Client: The target is carbamate kinase, or possibly one domain of it: MLEGVAAVIDKDYASSLLARALGADLLLISTAVECAYRNFGRPEQEPLRTITASEGDQLIREGHFAAGSMLPKIRASIEFVRANGGIAIITDPPNITRALRGETGTRIIPD

The starting antibody Fv, with heavy chain (HC) and light chain (LC) each numbered sequentially, is: VH: EVQLVESGGGLVQPGGSLRLSCAASGFTFRAHNMNWVRQAPGKGLEWVGFINFNDLLKTTEYSTSVKGRFTISRDNSKNTLYLQMNSLRAEDTAVYYCARQGPGASFDFWGQGTLVTVSS VL: DIQMTQSPSSLSASVGDRVTITCRASSSVYNLHWYQQKPGKAPKLLIYDASRLQSGVPSRFSGSGSGTDYTLTISSLQPEDFATYYCQQSSDGKSTFGQGTKLEIK

Predicted complex (target, then binder):
Amino acid sequence: MLEGVAAVIDKDYASSLLARALGADLLLISTAVECAYRNFGRPEQEPLRTITASEGDQLIREGHFAAGSMLPKIRASIEFVRANGGIAIITDPPNITRALRGETGTRIIPD
Amino acid sequence: EVQLVESGGGLVQPGGSLRLSCAASGFTFRAHNMNWVRQAPGKGLEWVGFINFNDLLKTTEYSTSVKGRFTISRDNSKNTLYLQMNSLRAEDTAVYYCARQGPGASFDFWGQGTLVTVSS
Amino acid sequence: DIQMTQSPSSLSASVGDRVTITCRASSSVYNLHWYQQKPGKAPKLLIYDASRLQSGVPSRFSGSGSGTDYTLTISSLQPEDFATYYCQQSSDGKSTFGQGTKLEIK
């Protein structure tokens, strides 16, 4: 099996399924924002840099993500990380290179 | 618990070579970018270089002080980070730390370091 | 390369004092972190992304700043805070440390 296959897919459902089928170590989800945020749209909004799959689940339960946009991306990321043991990155296209270096974006990692 | 253990330090002559290893445990090594940082005796911290979490992406970066002489590699199957040091100079004398990359490209866990002495 | 300059290079203070250490970047940075290093030990991350407290770090430590100017504050100095403090930035795949600030407790 190929190790280290990277997939950049803009559709939430398809991106997770494709990355898992390819046995990828990395799922990169391109979106309109530089990173995911806790408390999105509220005064206490904060960027999320690195979270574990379990932390992601907790943030979902606490209602931090918009249901029609970021929530599916976080959910797909958690599913990928748990299935493949790799990492997921959420960022916008101008920041892909920085996110790969860990300088920005949101990383979802195994527990 | 997260552990990083450096080894391979020692005394080496100028112009010589040395290979350092960093054994990682207590976390998913293949999910983290890794860095080497050094500290000359009585001096401050100096970043040496960076390697991406994934071998196939193979992105590395080096400080200008070591570029062309040092090579960072990793073996994700052995949970091990390496630093190959060639053309060593007296100013490379330092404690070399293995550092795990954390949020925002911070260094959230460090080994205890291994001493490299470059001396005639 | 981005240069990081810390001020002061050293200082002495008493238990209970409020201590402020500054870090200035030669150009604007986004990823600024603070470390504590005690003699004979590896550095320890205190603050990441200018103001976020690392897990397990006492709340008397705080960070602020943006762009080129950043500050680490210890609100009530404790005897165990005797150490050297470093700032660090990352950009374009490279990292740079400040020269360090040695804090001695009177």

Consultant: All the structures are predicted, and every verdict on binding is computed from their interfaces, not measured.

Client: What happens with glutamine in place of LC Asn31, together with lysine in place of LC Arg52?

Consultant: The modelled interaction gets much weaker. Asn31, in CDR-L1, hydrogen-bonds to the backbone of target Glu103. Arg52, in CDR-L2, forms a salt bridge with target Glu46 and a hydrogen bond to the Pro47 backbone. Both substitutions look conservative but change the reach of polar groups. The mutant cannot be placed reliably on the target, and neither substitution can be blamed alone.

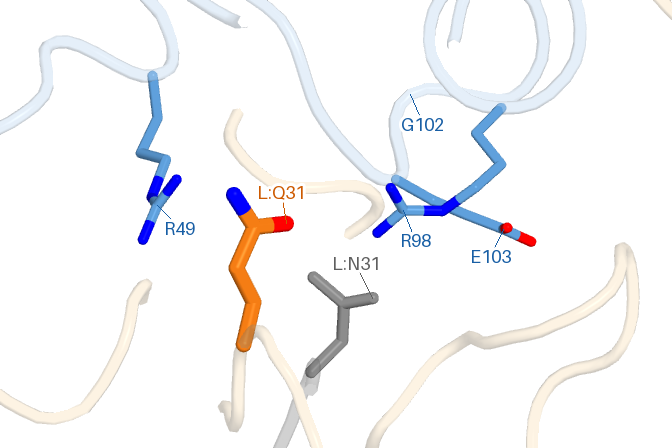
Glutamine in place of LC Asn31, with the old side chain gray, the new one orange, and target residues including Arg98 and Glu103 blue. These views use one predicted model apiece and draw its polar contacts as dashes; the text follows the consensus of the predictions, so the two can differ.

Client: And arginine in place of LC Ser91?

Consultant: Predicted binding is about the same. Either side chain at this CDR-L3 position only grazes target Glu103, so the added positive charge finds no salt bridge. Elsewhere, HC Leu56 loses contact with target Gly4. We keep the starting design.

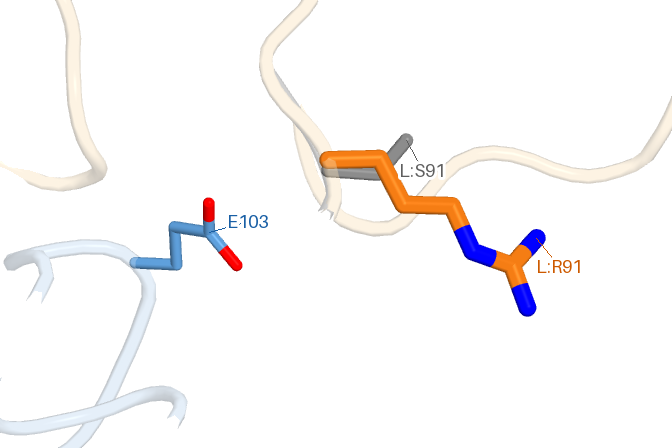
Arginine in place of LC Ser91, beside target Glu103.

Client: What about valine in place of HC Phe50?

Consultant: That is predicted to be tolerated, without a gain. The CDR-H2 phenylalanine rests against target Arg101, whereas the shorter valine makes no consistent contact. HC Leu56 and Ala105 also lose their packing on target Gly4 and Glu103. The ring appears dispensable, but the substitution is not carried forward.

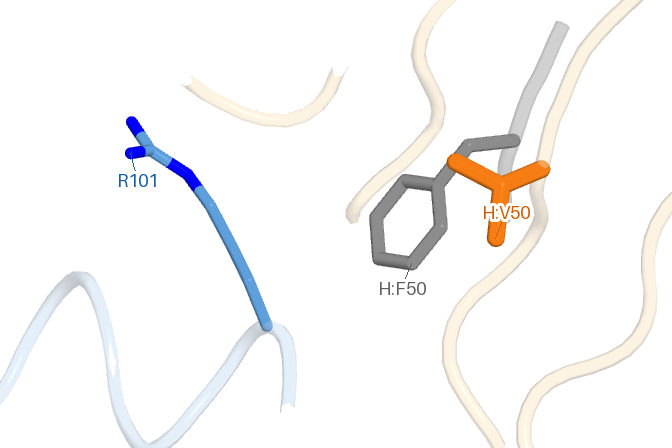
Valine in place of HC Phe50, near target Arg101.

Client: How does leucine in place of HC Gln101 fare?

Consultant: It is predicted to impair binding severely. This CDR-H3 glutamine hydrogen-bonds to the backbone of target Arg101, and a leucine side chain cannot. The mutant has no dependable docked structure, but a plausible reason is that the target backbone needs a polar partner here.

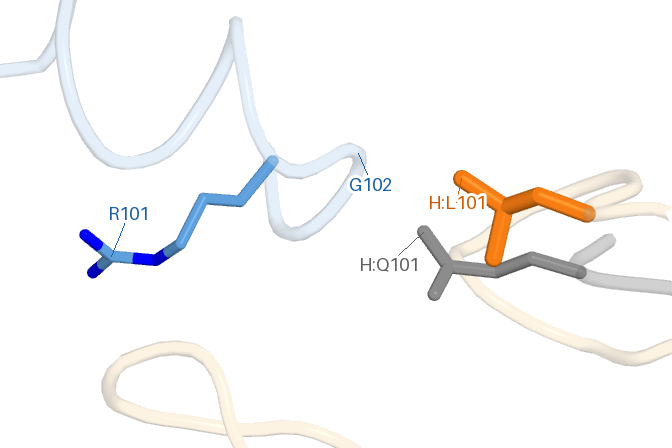
Leucine in place of HC Gln101, with target Arg101 and Gly102.

Client: Suppose we put glutamine in place of HC Asn54 and histidine in place of LC Gly93?

Consultant: The pair is predicted to be highly damaging. Asn54, in CDR-H2, only brushes target Asp25, while Gly93, in CDR-L3, hydrogen-bonds through its backbone to target Glu103. Glycine allows backbone shapes that other residues resist, so histidine might distort that loop. However, the mutant's placement is uncertain and the two effects cannot be separated.

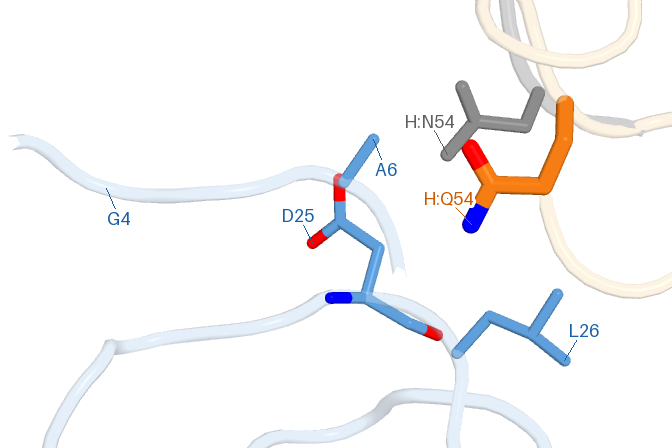
Glutamine in place of HC Asn54, near target Asp25 and Leu26.

Client: What does isoleucine in place of HC Ala31 do?

Consultant: It makes little difference to predicted binding. In CDR-H1, alanine lightly touches target Ile87, Ile109 and Pro110. Isoleucine packs against Gly86, Ile87 and Pro110, and HC Asn33 gains a hydrogen bond to the target Leu100 backbone. But HC Thr28 and Leu56 lose their packing, and LC Arg52 comes near the like-charged target Arg38. Gains and losses may cancel. The starting design is still the best design so far.

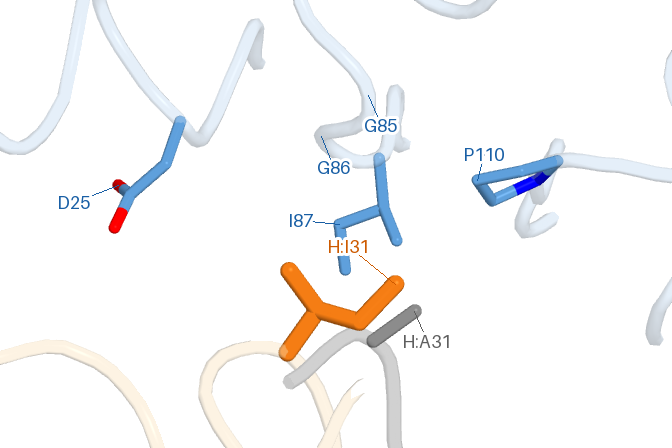
Isoleucine in place of HC Ala31, with target Gly86, Ile87 and Pro110.

Client: And aspartate in place of HC Pro103?

Consultant: This is predicted to improve binding. The CDR-H3 proline packs against target Arg49. Aspartate keeps that contact and adds hydrogen bonds to the side chain and backbone of target Thr50, which probably explains the gain. HC Ala31 also settles against target Ile87 and Ile109 and makes a backbone hydrogen bond to Arg107. This mutant becomes the best design so far, and we build on it.

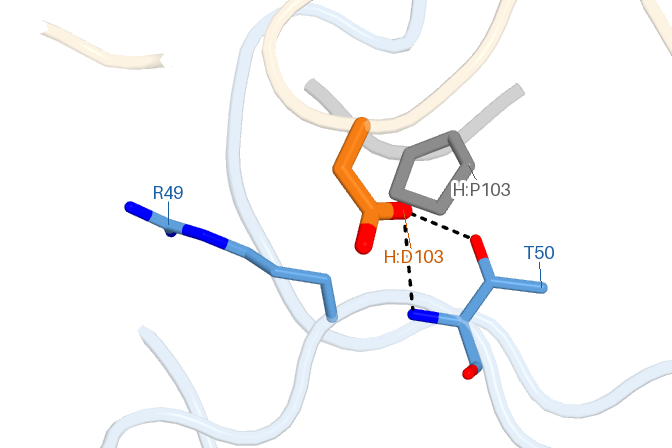
Aspartate in place of HC Pro103, beside target Arg49 and Thr50.

Client: What about leucine in place of LC Gly93?

Consultant: The modelled interaction becomes far weaker, so glycine stays. Leucine packs against target Arg101, but the backbone hydrogen bond to target Glu103 disappears. The neighboring LC Asp92 also loses its salt bridge with Arg101 and its own backbone bond to Glu103. I infer that a bulky side chain here disrupts the loop's fit, which would also be consistent with the earlier histidine-containing mutant.

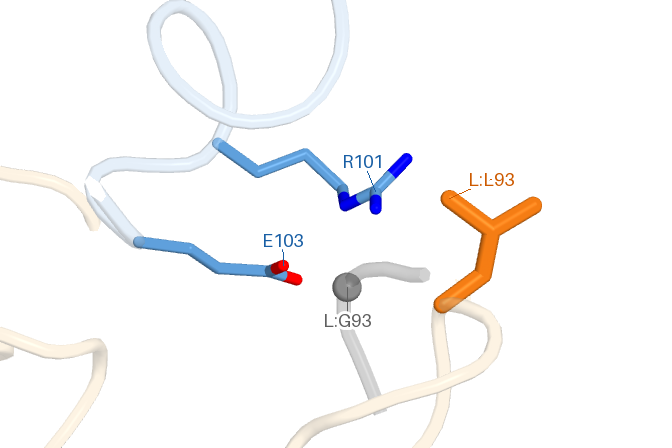
Leucine in place of LC Gly93, with target Arg101 and Glu103.

Client: How about tyrosine in place of LC Ser91?

Consultant: Tyrosine is predicted to be tolerated, with no real advantage. Serine skims target Glu103, and the ring merely adds a glancing contact with target Arg98. A salt bridge appears between HC Glu61 and target Arg101, but we have no reason to keep the substitution.

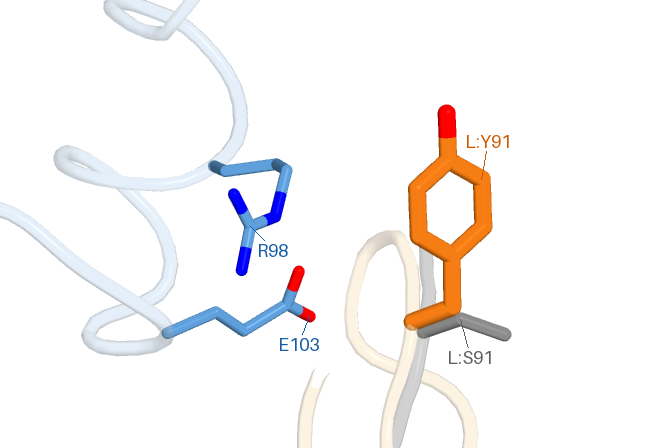
Tyrosine in place of LC Ser91, near target Arg98 and Glu103.

Client: And histidine in place of LC Asn31?

Consultant: That is predicted to impair binding, so we leave it behind. In the best design so far, Asn31 hydrogen-bonds to target Arg98 and the Glu103 backbone. Histidine keeps both bonds and packs on Glu103, so the local contacts do not explain the decline. HC Asp103 does lose its bond to the target Thr50 backbone, though that need not be the cause.

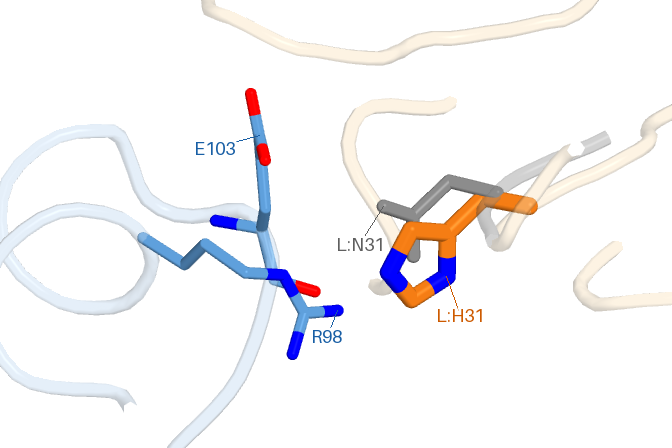
Histidine in place of LC Asn31, beside target Arg98 and Glu103.

Client: What if histidine goes in place of HC Asn33, and leucine in place of LC Asp92?

Consultant: The modelled interaction is essentially unchanged, and neither is kept. In CDR-H1, Asn33 hydrogen-bonds to the backbone of target Arg101, while histidine bonds to the Leu100 backbone and packs against Arg101. Leucine gives up the salt bridge from Asp92 to Arg101 but preserves the backbone bond to target Glu103. HC Glu61 now pairs with Arg101 and may compensate. Each substitution's separate effect remains unknown.

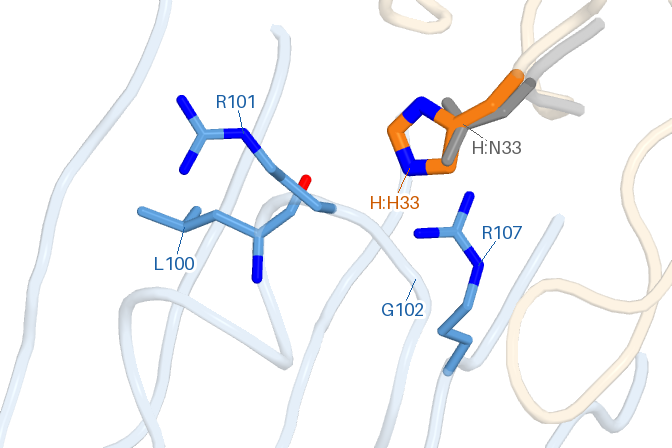
Histidine in place of HC Asn33, with target Leu100 and Arg101.

Client: What comes of asparagine in place of LC Ser91?

Consultant: Predicted binding holds steady, so serine remains. Asparagine, like serine, has only marginal contact with target Glu103, and the salt bridge from HC Glu61 to target Arg101 appears again. With such different side chains tolerated, this position probably contributes little.

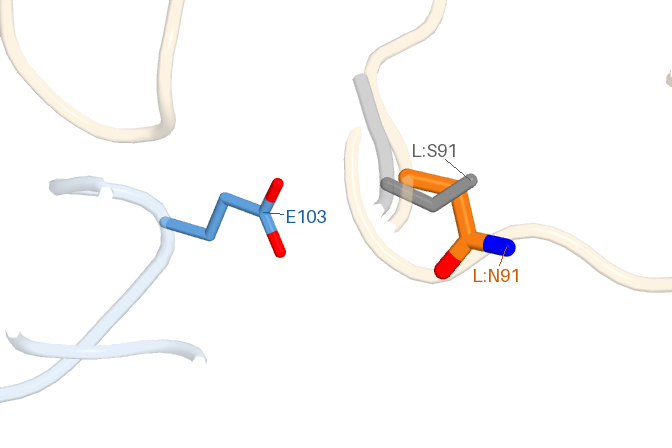
Asparagine in place of LC Ser91, near target Glu103.

Client: And arginine in place of HC Gly104?

Consultant: It is predicted to be very damaging. This CDR-H3 glycine makes slight contact with target Gly102 and Glu103. With arginine, no reliable binding arrangement emerges. Target Arg49 and Arg98 lie nearby, so charge repulsion is a possible explanation.

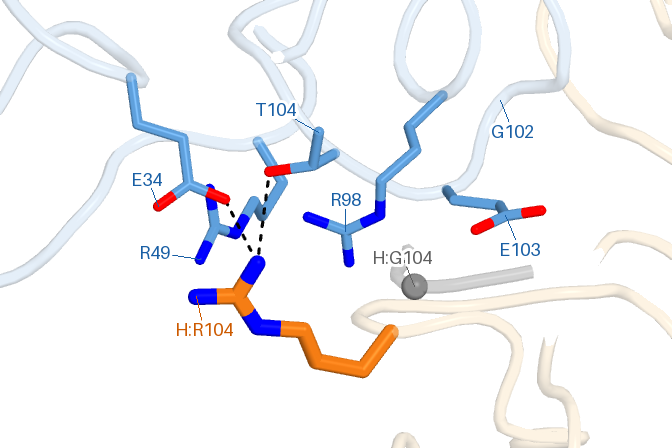
Arginine in place of HC Gly104, with target Arg49, Arg98, Gly102 and Glu103.

Client: What about leucine in place of HC Gly104?

Consultant: The modelled interaction gets stronger. Where glycine only skirted the target, leucine packs against target Arg49, and HC Phe53 gains contact with target Ile89. There are costs: LC Asp49 loses its salt bridge to Arg49, HC Asp103 its bond to the target Thr50 backbone, and HC Thr28 its packing on target Pro110. The site evidently has room for a side chain, and an uncharged one may suit the hydrocarbon stem of Arg49. Leu104 joins Asp103 in the best design so far.

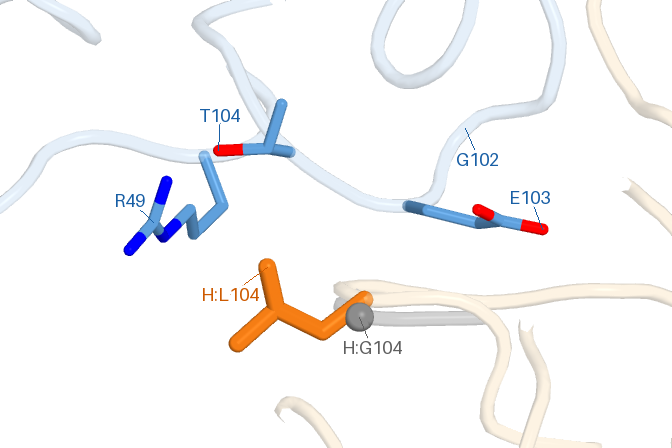
Leucine in place of HC Gly104, with target Arg49, Gly102 and Glu103.

Client: How does glycine in place of HC Ala105 do?

Consultant: It is predicted to be damaging, so alanine stays. Both residues form a backbone-to-backbone hydrogen bond from CDR-H3 to target Gly102, but only alanine packs on Glu103. HC Phe53 also leaves target Ile89, although HC Thr28 and Leu56 regain their packing. The methyl group probably matters for contact, and perhaps for steadying the loop.

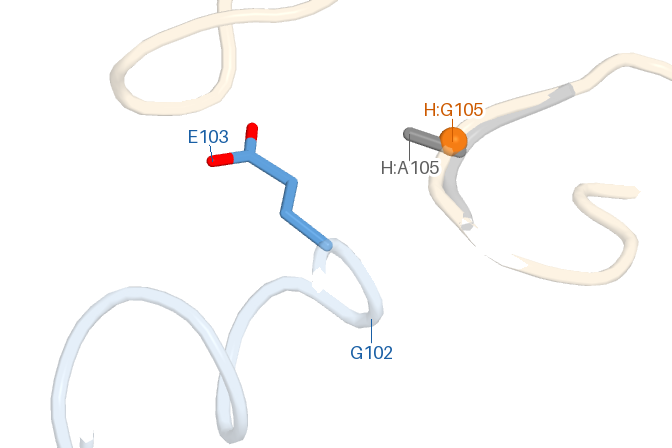
Glycine in place of HC Ala105, beside target Gly102 and Glu103.

Client: And serine in place of HC Asn54, with histidine in place of LC Tyr30?

Consultant: Together they are predicted to be advantageous, and both are kept. Asn54 only grazes target Asp25 and Leu26, whereas serine hydrogen-bonds to Asp25, as does the backbone of HC Asp55. In CDR-L1, histidine packs against target Arg98 just as tyrosine did. The new hydrogen bonds offer a plausible explanation, but neither substitution is tested alone.

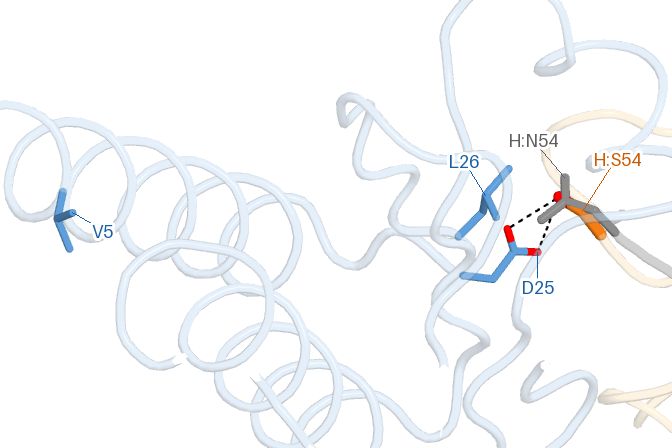
Serine in place of HC Asn54, beside target Asp25 and Leu26.

Client: Which design is best overall?

Consultant: The one combining HC Ser54, Asp103 and Leu104 with LC His30. Its interface is confidently modelled, and it is predicted to bind far better than the starting design.

Its sequence is: VH: EVQLVESGGGLVQPGGSLRLSCAASGFTFRAHNMNWVRQAPGKGLEWVGFINFSDLLKTTEYSTSVKGRFTISRDNSKNTLYLQMNSLRAEDTAVYYCARQGDLASFDFWGQGTLVTVSS VL: DIQMTQSPSSLSASVGDRVTITCRASSSVHNLHWYQQKPGKAPKLLIYDASRLQSGVPSRFSGSGSGTDYTLTISSLQPEDFATYYCQQSSDGKSTFGQGTKLEIK

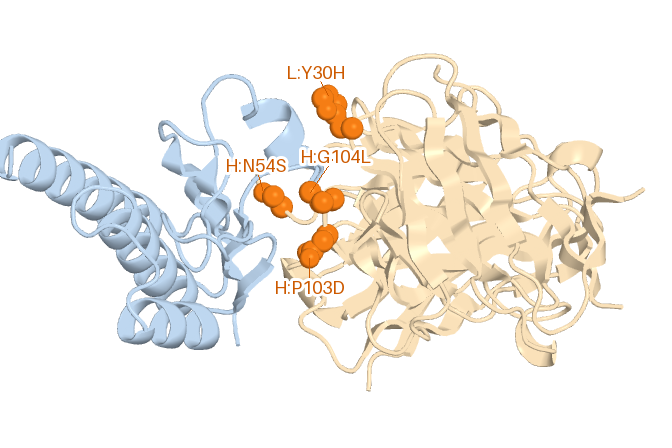
The whole final complex, with the target pale blue, the binder pale orange, and side chains that differ from the start as orange spheres.

Client: So what does this target want from a binder?

Consultant: The predictions favor hydrogen bonds along the target stretch from Leu100 to Glu103. These come from polar side chains at HC Asn33, Asn52 and Gln101, and from the backbones of HC Leu104 and Ala105 and LC Asp92 and Gly93. Around target Arg49 and Thr50, they favor aspartate at HC 103 for hydrogen bonding and leucine at HC 104 for packing.

HC Ala31, Phe53 and Leu57 cover the hydrophobic patch of target Leu26, Ile87 and Ile109. A small hydroxyl at HC 54 appears to suit target Asp25, though that rests on a paired substitution. Salt bridges link LC Arg52 to target Glu46 and LC Asp92 to target Arg101, although other contacts may stand in for the latter. LC 91 and HC 50 tolerate the substitutions tried, without predicted benefit.

The predictions argue against bulk at LC 93, positive charge at HC 104, a nonpolar replacement for HC Gln101, histidine at LC 31 and removing the methyl group of HC Ala105.